The target was a DUF4224 domain-containing protein from Oxalobacteraceae.

Target sequence: MSDLALSDQEVIDLTHYRRAAEQLRVLKEMGVPATRLHDNTVRVLRMHLIHPATMPAAPAPVRKSARK

Starting nanobody, numbered sequentially along the chain: QVQLVESGGGLVQAGGSLRLACIASGRTSSINIMAWFRQAPGKEREFVAAIFPSGDSTYYGESVKGRFTISRDNAKNTVYLQMNRLKPEDTAVYFCAAIVFTIDSGGKPQRYTFWGQGTQVTVSS

Modelled complex:
């Protein structure tokens, strides 16, 4: 479903490449998990664009305490 | 390089509605995804909703699907979260996030996430 994974065009738009090998390279460097499928397309789940591999903890209160 | 300011939180009765707003400033043309997350006391931060630059591509967490709607007003650089049929379990601090995919000065693809300060939503029974 389009709600779960990017379309092929969206992957092209995100990476600026049509070739799967280049798409995978760009996605890896962006920290975005991706899988090359047997039809030579690249699958990217929308949740992996939204949830970075490392999310900061509650960002505001700790930083303000550290400055005071 | 992107600043986010949330507003619209508050105290509301169960069954009620609230509309959160997130105003983006700085390099807003570089933003690829705007999203809302929430964190309740003693729980992990939870994804709520996201909107992609295409304008019609939205994605929701299962616990809020059908009740919450994310939307964008590009003229105001503002993203909204309309929260309907609120429940006590929706009580949390709600954070706006902006996600940027870009090429850095060394020519390398990068992903950056910018966060707002959070706004408290409290739903009383």
């Amino acid at each position: 479903m389009s709600d779960l994974a990017l379309s092929d065009q969206e992957v092209i738009d995100l990476t600026h490449y049509r070739r799967a090998a280049e798409q995978l390279r760009v996605l890896k460097e962006m920290g975005v998990p991706a899988t090359r499928l047997h039809d030579n397309t690249v699958r990217v789940l929308r949740m992996h664009l939204i949830h970075p591999a490392t999310m900061p903890a509650a960002p505001a209160p700790v930083r303000k305490s550290a400055r005071k | 390089q992107v600043q986010l300011v949330e507003s619209g939180g508050g105290l509301v009765q169960a069954g009620g509605s609230l509309r959160l707003a997130c105003i983006a400033s700085g390099r807003t043309s570089s933003i690829n995804i705007m999203a809302w997350f929430r964190q309740a006391p003693g729980k992990e931060r939870e994804f709520v909703a996201a909107i992609f630059p295409s304008g019609d591509s939205t994605y929701y967490g299962e616990s809020v699907k059908g009740r919450f709607t994310i939307s964008r007003d590009n003229a105001k650089n503002t993203v909204y979260l309309q929260m309907n049929r609120l429940k006590p379990e929706d009580t949390a601090v709600y954070f706006c996030a902006a996600i940027v995919f870009t090429i850095d000065s060394g020519g390398k693809p990068q992903r950056y996430t910018f966060w707002g300060q959070g706004t408290q939503v409290t739903v009383s029974s």

Nothing was measured at the bench; every structure and every effect on binding is a model's prediction.

The first mutant carried asparagine in place of Arg111 and phenylalanine in place of Thr113, both in the binder's CDR3. Of the mutant and its parent, the best design so far, the better predicted binder was the parent. Arg111 had rested against the target's Pro52, while Thr113 had no steady partner. The mutant could not be placed on the target with confidence, and either swap could have been responsible.

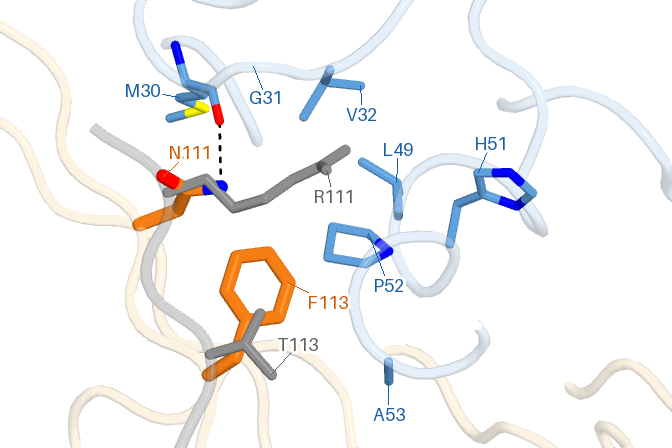
Asparagine at 111 and phenylalanine at 113 near target Met30, Val32 and Pro52, with old side chains gray, new ones orange and target residues blue. In every panel, a dashed line is a polar contact in that particular model; the discussion ignores those that don't recur across predictions.

Calculations indicated that isoleucine in place of Pro109, in CDR3, disfavored complex formation. The proline had nestled against the target's Val26, Glu29 and Met30, and without it no reliable pose emerged. Isoleucine is also hydrophobic, so proline's compact ring or its restraint on the backbone probably mattered more than greasiness alone.

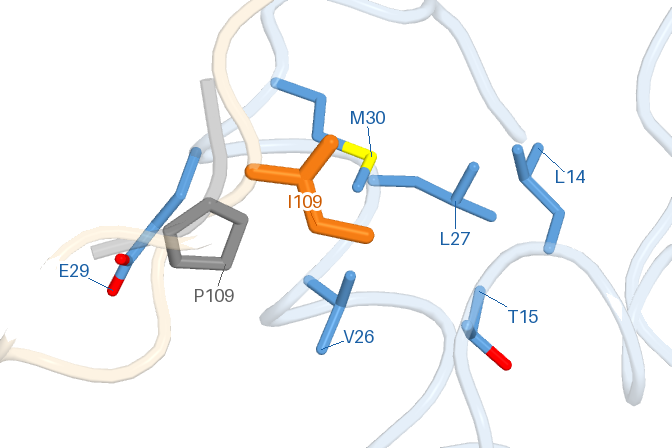
Isoleucine at 109, overlaid on the parent's pose near target Val26, Glu29 and Met30.

With glycine in place of Phe52 in CDR2 and alanine in place of Pro109, the nanobody was predicted to be an inferior binder. Phe52 had covered the target's Arg46, Leu49 and Ile50. The pair stripped nonpolar surface from two separate contact patches, which may explain why the binding mode became uncertain.

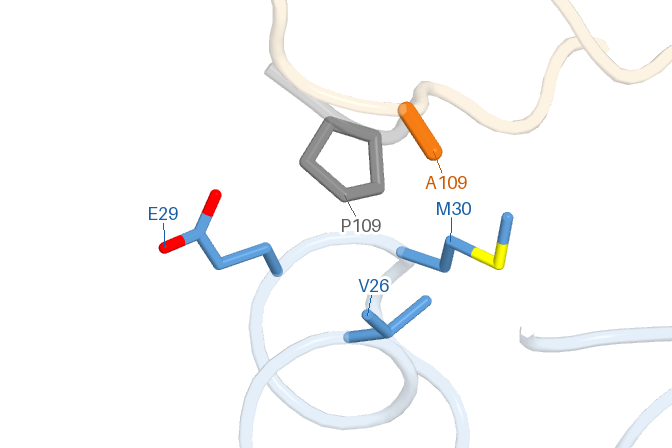
Alanine at 109, overlaid on the parent's pose beside target Val26, Glu29 and Met30.

What asparagine in place of Phe52 produced, on its own, was weaker predicted binding. Again there was no dependable pose. A small polar amide is presumably a poor substitute for an aromatic ring against the target's Leu49, Ile50 and the aliphatic stem of Arg46.

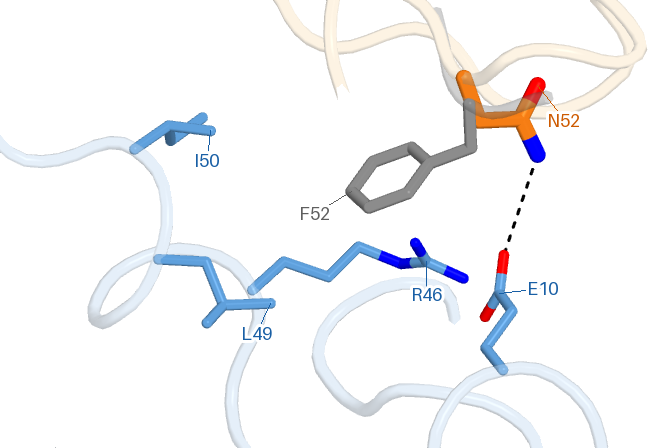
Asparagine at 52 with target Glu10, Arg46, Leu49 and Ile50.

The mutant with glutamate in place of both Gly55 in CDR2 and Tyr112 in CDR3 was about the same as the parent in predicted binding. Neither position touched the target steadily before or after, which probably made the charges easy to accommodate. The binder's Phe101 lost contact with the target's Val32 at no evident cost. The parent was retained.

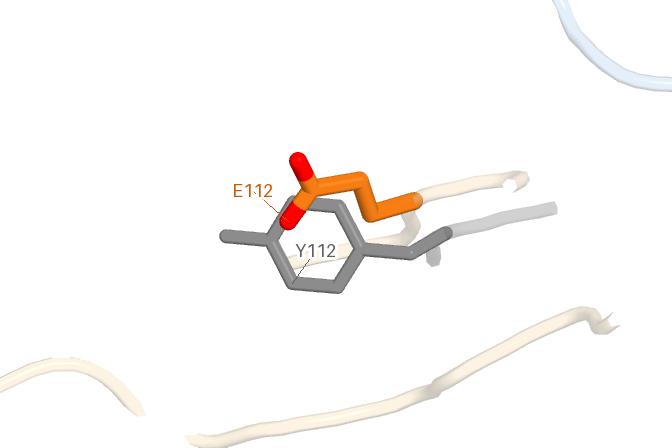
Glutamate at 112, with no target residue close enough to draw.

Between the parent and a mutant with valine in place of Phe52 and arginine in place of Lys108 in CDR3, the model preferred the parent. Lys108 had only grazed the target's Glu29, and arginine preserved its charge. The failure to find a convincing pose therefore more plausibly reflected valine being too small to cover the target's Leu49 and Ile50, though the swaps were not separated.

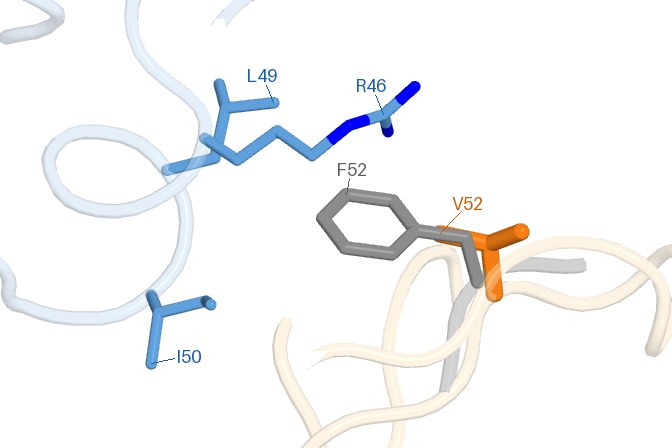
Valine at 52, overlaid on the parent's pose near target Arg46, Leu49 and Ile50.

Tryptophan in place of Tyr59 in CDR2, together with leucine in place of Ile99 in CDR3, was calculated to favor complex formation. The nanobody shifted on the target. Tyr59 had met the target's Asp3, Met47 and Ile50, whereas Trp59 lay against Arg46, a suitable partner for a broad aromatic ring. Ile99 had pressed on the target's Ile50, but Leu99 merely brushed Leu49.

The binder's Phe52 left the target's Arg46 and Leu49 for Leu6 and Glu10, and the binder's Ser57 gained a hydrogen bond to that same Glu10. The benefit may have come from this reseating as a whole, and neither swap could be credited alone. This mutant became the parent.

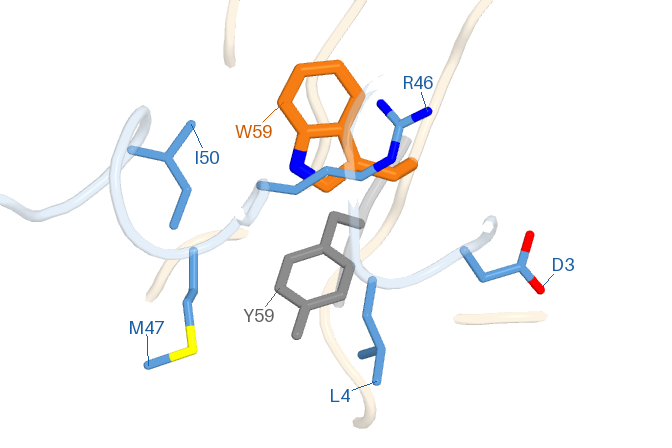
Tryptophan at 59 with target Asp3, Arg46, Met47 and Ile50.

With phenylalanine in place of Leu99 and tyrosine in place of Thr102, both in CDR3, the model expected a poorer binder. The pose moved, and both Phe99 and the binder's Ile33 reached the target's Ile50. Tyr102, like the threonine, only skimmed the target's Met30. The added contacts did not explain the decline.

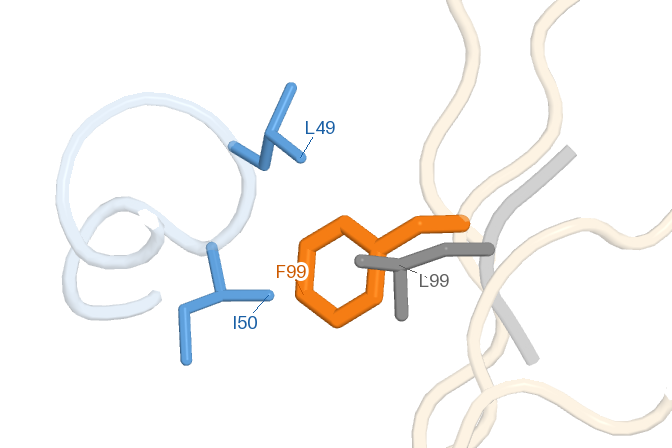
Phenylalanine at 99 beside target Leu49 and Ile50.

Isoleucine in place of Phe52 left predicted binding essentially unaltered. In the parent's pose the ring touched the target's Leu6, Glu10 and Leu14, and isoleucine kept only Glu10. A sizeable aliphatic group apparently sufficed here, although the smaller replacements had been tried in a different pose. Phe52 stayed.

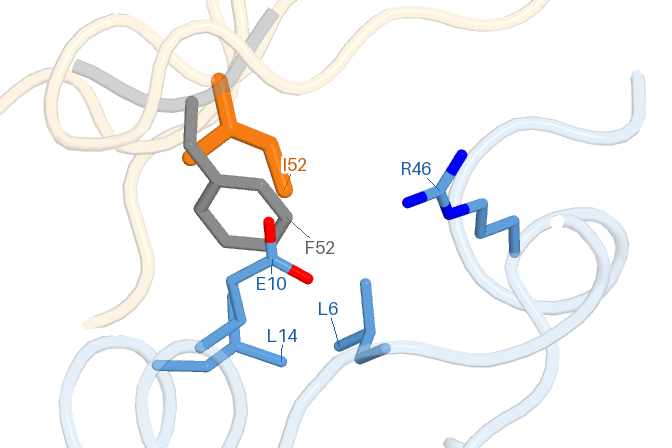
Isoleucine at 52 with target Leu6, Glu10, Leu14 and Arg46.

The mutant with threonine in place of Ile103 and glutamate in place of Gly107, both in CDR3, was a weaker predicted binder than the parent. Ile103 had lightly touched the target's Thr15, Tyr17 and Val26, while threonine just reached Glu29. Gly107 had grazed the target's Arg25, but glutamate formed no salt bridge or other steady contact. The binder's Pro109 also lost the target's Val26. Poorer coverage of that valine may have outweighed gains elsewhere, including a hydrogen bond from the binder's Asn32 to the backbone of the target's Leu14.

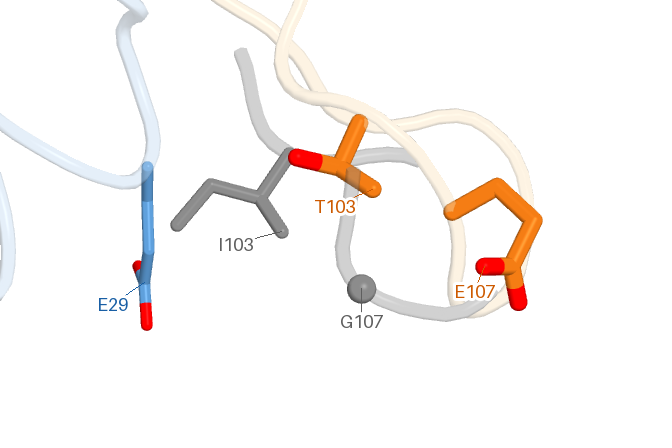
Threonine at 103 and glutamate at 107 with target Glu29, the parent overlaid on the new pose.

Given methionine in place of Phe101 in CDR3, the better predicted binder of the two was the parent. The ring had spanned the target's Leu14, Met30 and Leu49. Methionine kept the first two and gained a backbone hydrogen bond to the target's His16, but lost Leu49. A slim, flexible chain probably filled this hydrophobic patch less well than a flat ring.

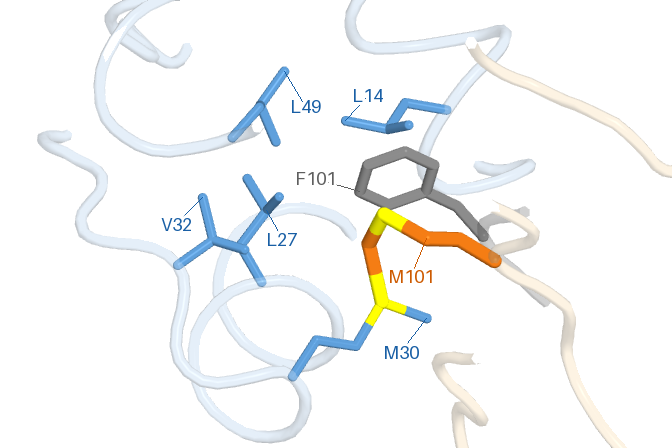
Methionine at 101 among target Leu14, Leu27, Met30, Val32 and Leu49.

Calculations indicated that phenylalanine in place of Pro53 and glycine in place of Asp56, both in CDR2, favored the complex. Neither position made steady contact before or after, although the binder's Ser54, between them, now leaned on the target's Asp13. The loop may have gained useful freedom, or benefited from shedding a negative charge near an acidic helix, but the contacts could not settle this. Both swaps were carried forward.

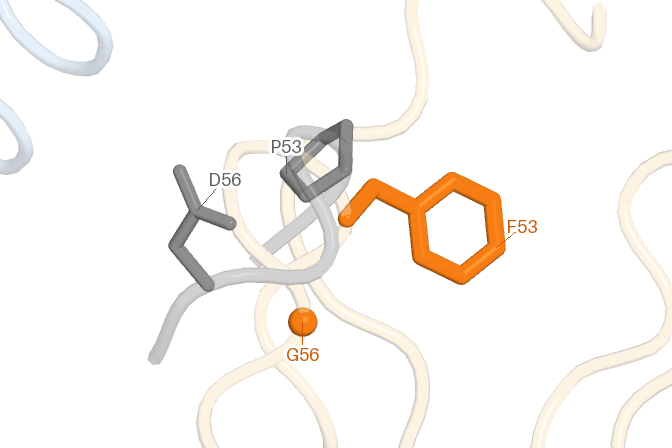
Phenylalanine at 53 and glycine at 56, with no target residue close enough to draw.

With leucine in place of Gly55, the nanobody was predicted to be a superior binder. Glycine had offered no steady contact, whereas leucine lay along the target's Gln9, Glu10 and Asp13. Such polar residues still have methylene groups for a hydrophobic side chain to rest on. Glutamate at 55 had made no such contact in the earlier pose.

The pose also shifted. The binder's Ser54 released the target's Asp13, and Asn32 in CDR1 took over, hydrogen bonding to both its side chain and its backbone. The binder's Ile33 left the target's Leu49, while framework Phe37 gained the target's Met55. This mutant became the parent.

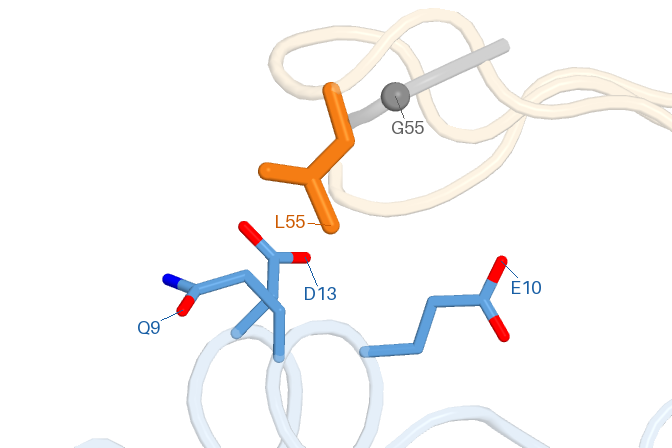
Leucine at 55 with target Gln9, Glu10 and Asp13.

Glycine in place of Trp59, combined with aspartate in place of Gly107, produced far weaker predicted binding. No trustworthy pose remained. Removing the indole from the target's Arg46 was a likely cause, but the aspartate could also have contributed. Gly107 had only lightly touched the target's Arg25, and both mutants with an acid there had now fared worse.

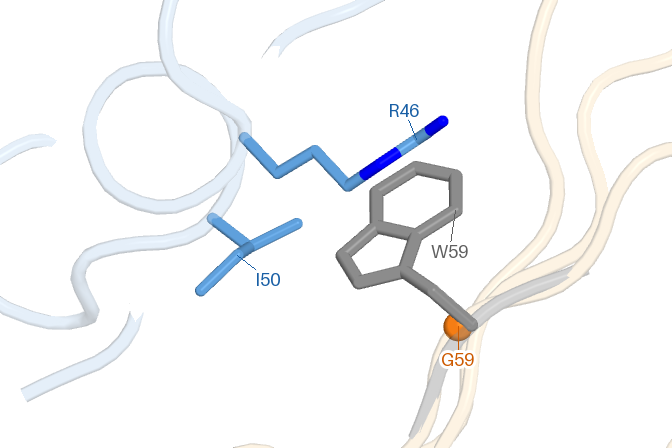
Glycine at 59, overlaid on the parent's pose near target Arg46 and Ile50.

The mutant with phenylalanine in place of Leu99, this time alone, was a weaker predicted binder than the parent. Leucine had by now settled against the target's Met55, and phenylalanine went to Ile50 instead. The binder's Arg111 lost the target's Val32 and traded a hydrogen bond to the backbone of His48 for one to that of Met30. The larger ring seemed to disturb the surrounding fit, consistent with the earlier Phe99 mutant.

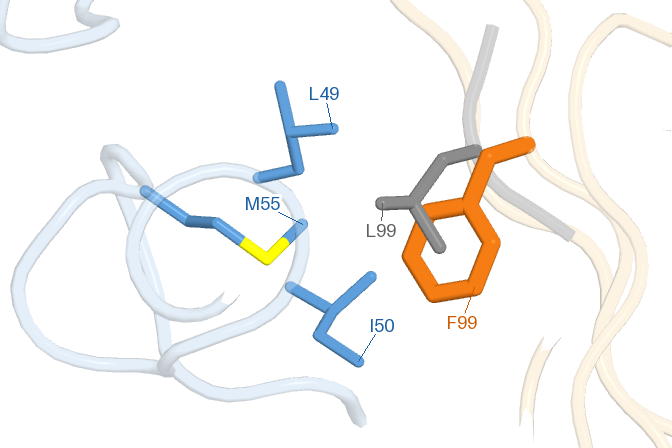
Phenylalanine at 99 with target Leu49, Ile50 and Met55.

Between the parent and a mutant with alanine in place of Ser57 and valine in place of Ile103, predictions favored the parent. Alanine lacked the hydroxyl that had bonded to the target's Glu10, and the shorter valine gave up isoleucine's contact with the target's Val26. The binder's Phe101 lost its backbone hydrogen bond to the target's His16, and Arg111 again changed partners. Either trim could have been costly.

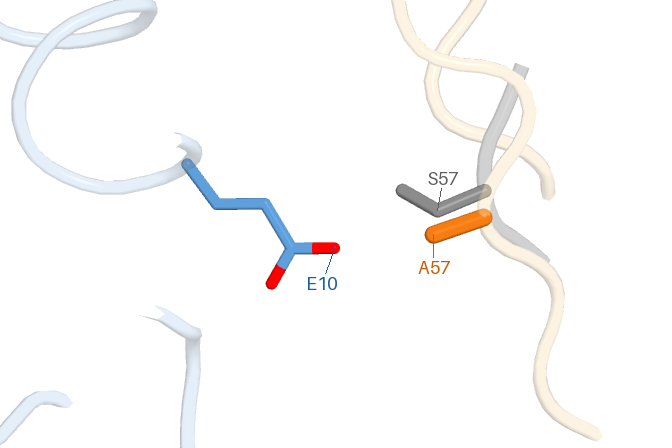
Alanine at 57 beside target Glu10.

Alanine in place of Phe52, with glycine in place of Phe101, was calculated to disfavor the complex strongly. Phe52 had covered the target's Leu6, Glu10, Asp13 and Leu14, and Phe101 its Leu14, Met30 and Leu49. With both rings gone, the model could not position the binder confidently, presumably because so much central packing had disappeared.

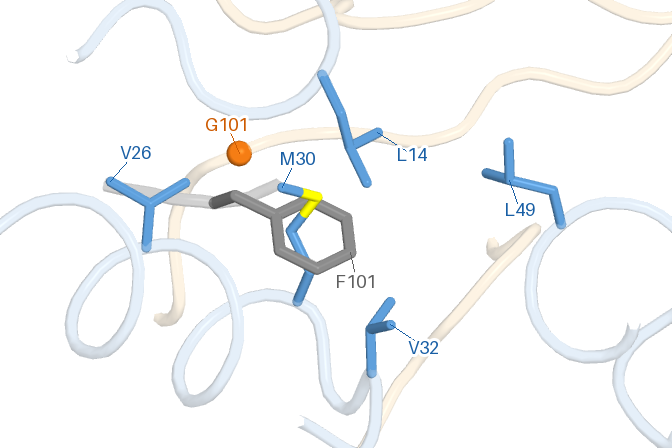
Glycine at 101 with target Leu14, Val26, Met30, Val32 and Leu49.

With valine in place of Leu55 and tyrosine in place of Thr113, the nanobody was predicted to be a far inferior binder. Valine kept only Glu10 of leucine's target partners, and the binder's Asn32 lost its hydrogen bonds to Asp13 and its contact with Leu14, although Ser54 returned to Asp13. Tyrosine kept threonine's contact with the target's Met55 and added Pro56. The shorter valine may have undone the CDR1 and CDR2 arrangement, but tyrosine could also have contributed.

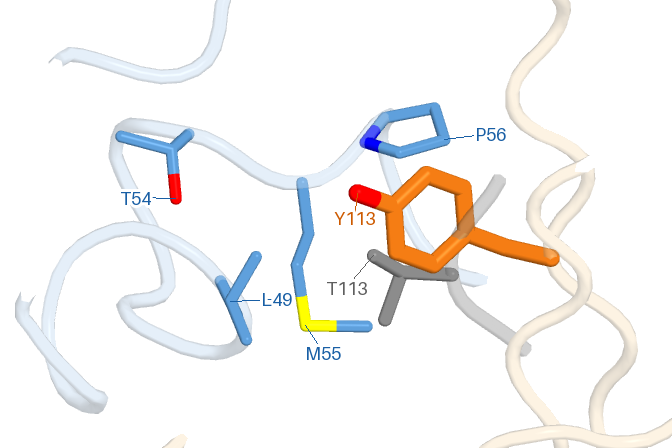
Tyrosine at 113 with target Leu49, Thr54, Met55 and Pro56.

The best design overall carried Phe53, Leu55, Gly56, Trp59 and Leu99. Its predicted binding was far better than that of the starting nanobody, and its interface was modelled with confidence.

Final sequence: QVQLVESGGGLVQAGGSLRLACIASGRTSSINIMAWFRQAPGKEREFVAAIFFSLGSTWYGESVKGRFTISRDNAKNTVYLQMNRLKPEDTAVYFCAALVFTIDSGGKPQRYTFWGQGTQVTVSS

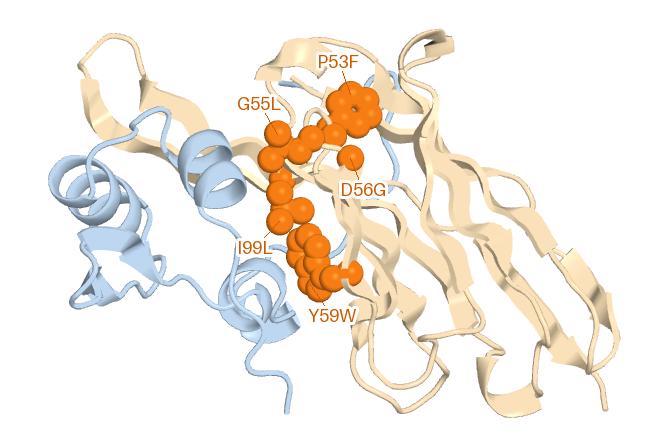
The final complex, with the target pale blue, the binder pale orange and the changed side chains as orange spheres.

For this target, the predictions favored broad hydrophobic coverage supported by hydrogen bonds. Along the target's Gln9 to Leu14 stretch, they favored leucine at binder position 55 and a large hydrophobe, phenylalanine or isoleucine, at 52. The binder's Asn32 and Ser57 supplied hydrogen bonds to the target's Asp13 and Glu10, and Trp59 offered an aromatic face to its Arg46.

In CDR3, the preferred arrangement put Phe101 against the target's Leu14, Met30 and Leu49, with Ile103 and Pro109 at its Val26. Arg111 bonded to the backbone of the target's His48 and Leu49. The binder's Leu99, Thr113 and framework Phe37 and Trp115 gathered around the target's Met55, while Phe37 and Phe47 covered its Ile50.

The predictions argued against small or polar residues at binder position 52, phenylalanine at 99, and replacing Phe101 or Pro109. Shortening the side chains at 55, 57, 59, 103 or 111, or adding acids at 107 or aromatics at 113, also looked unfavorable, though those swaps were only tried in pairs.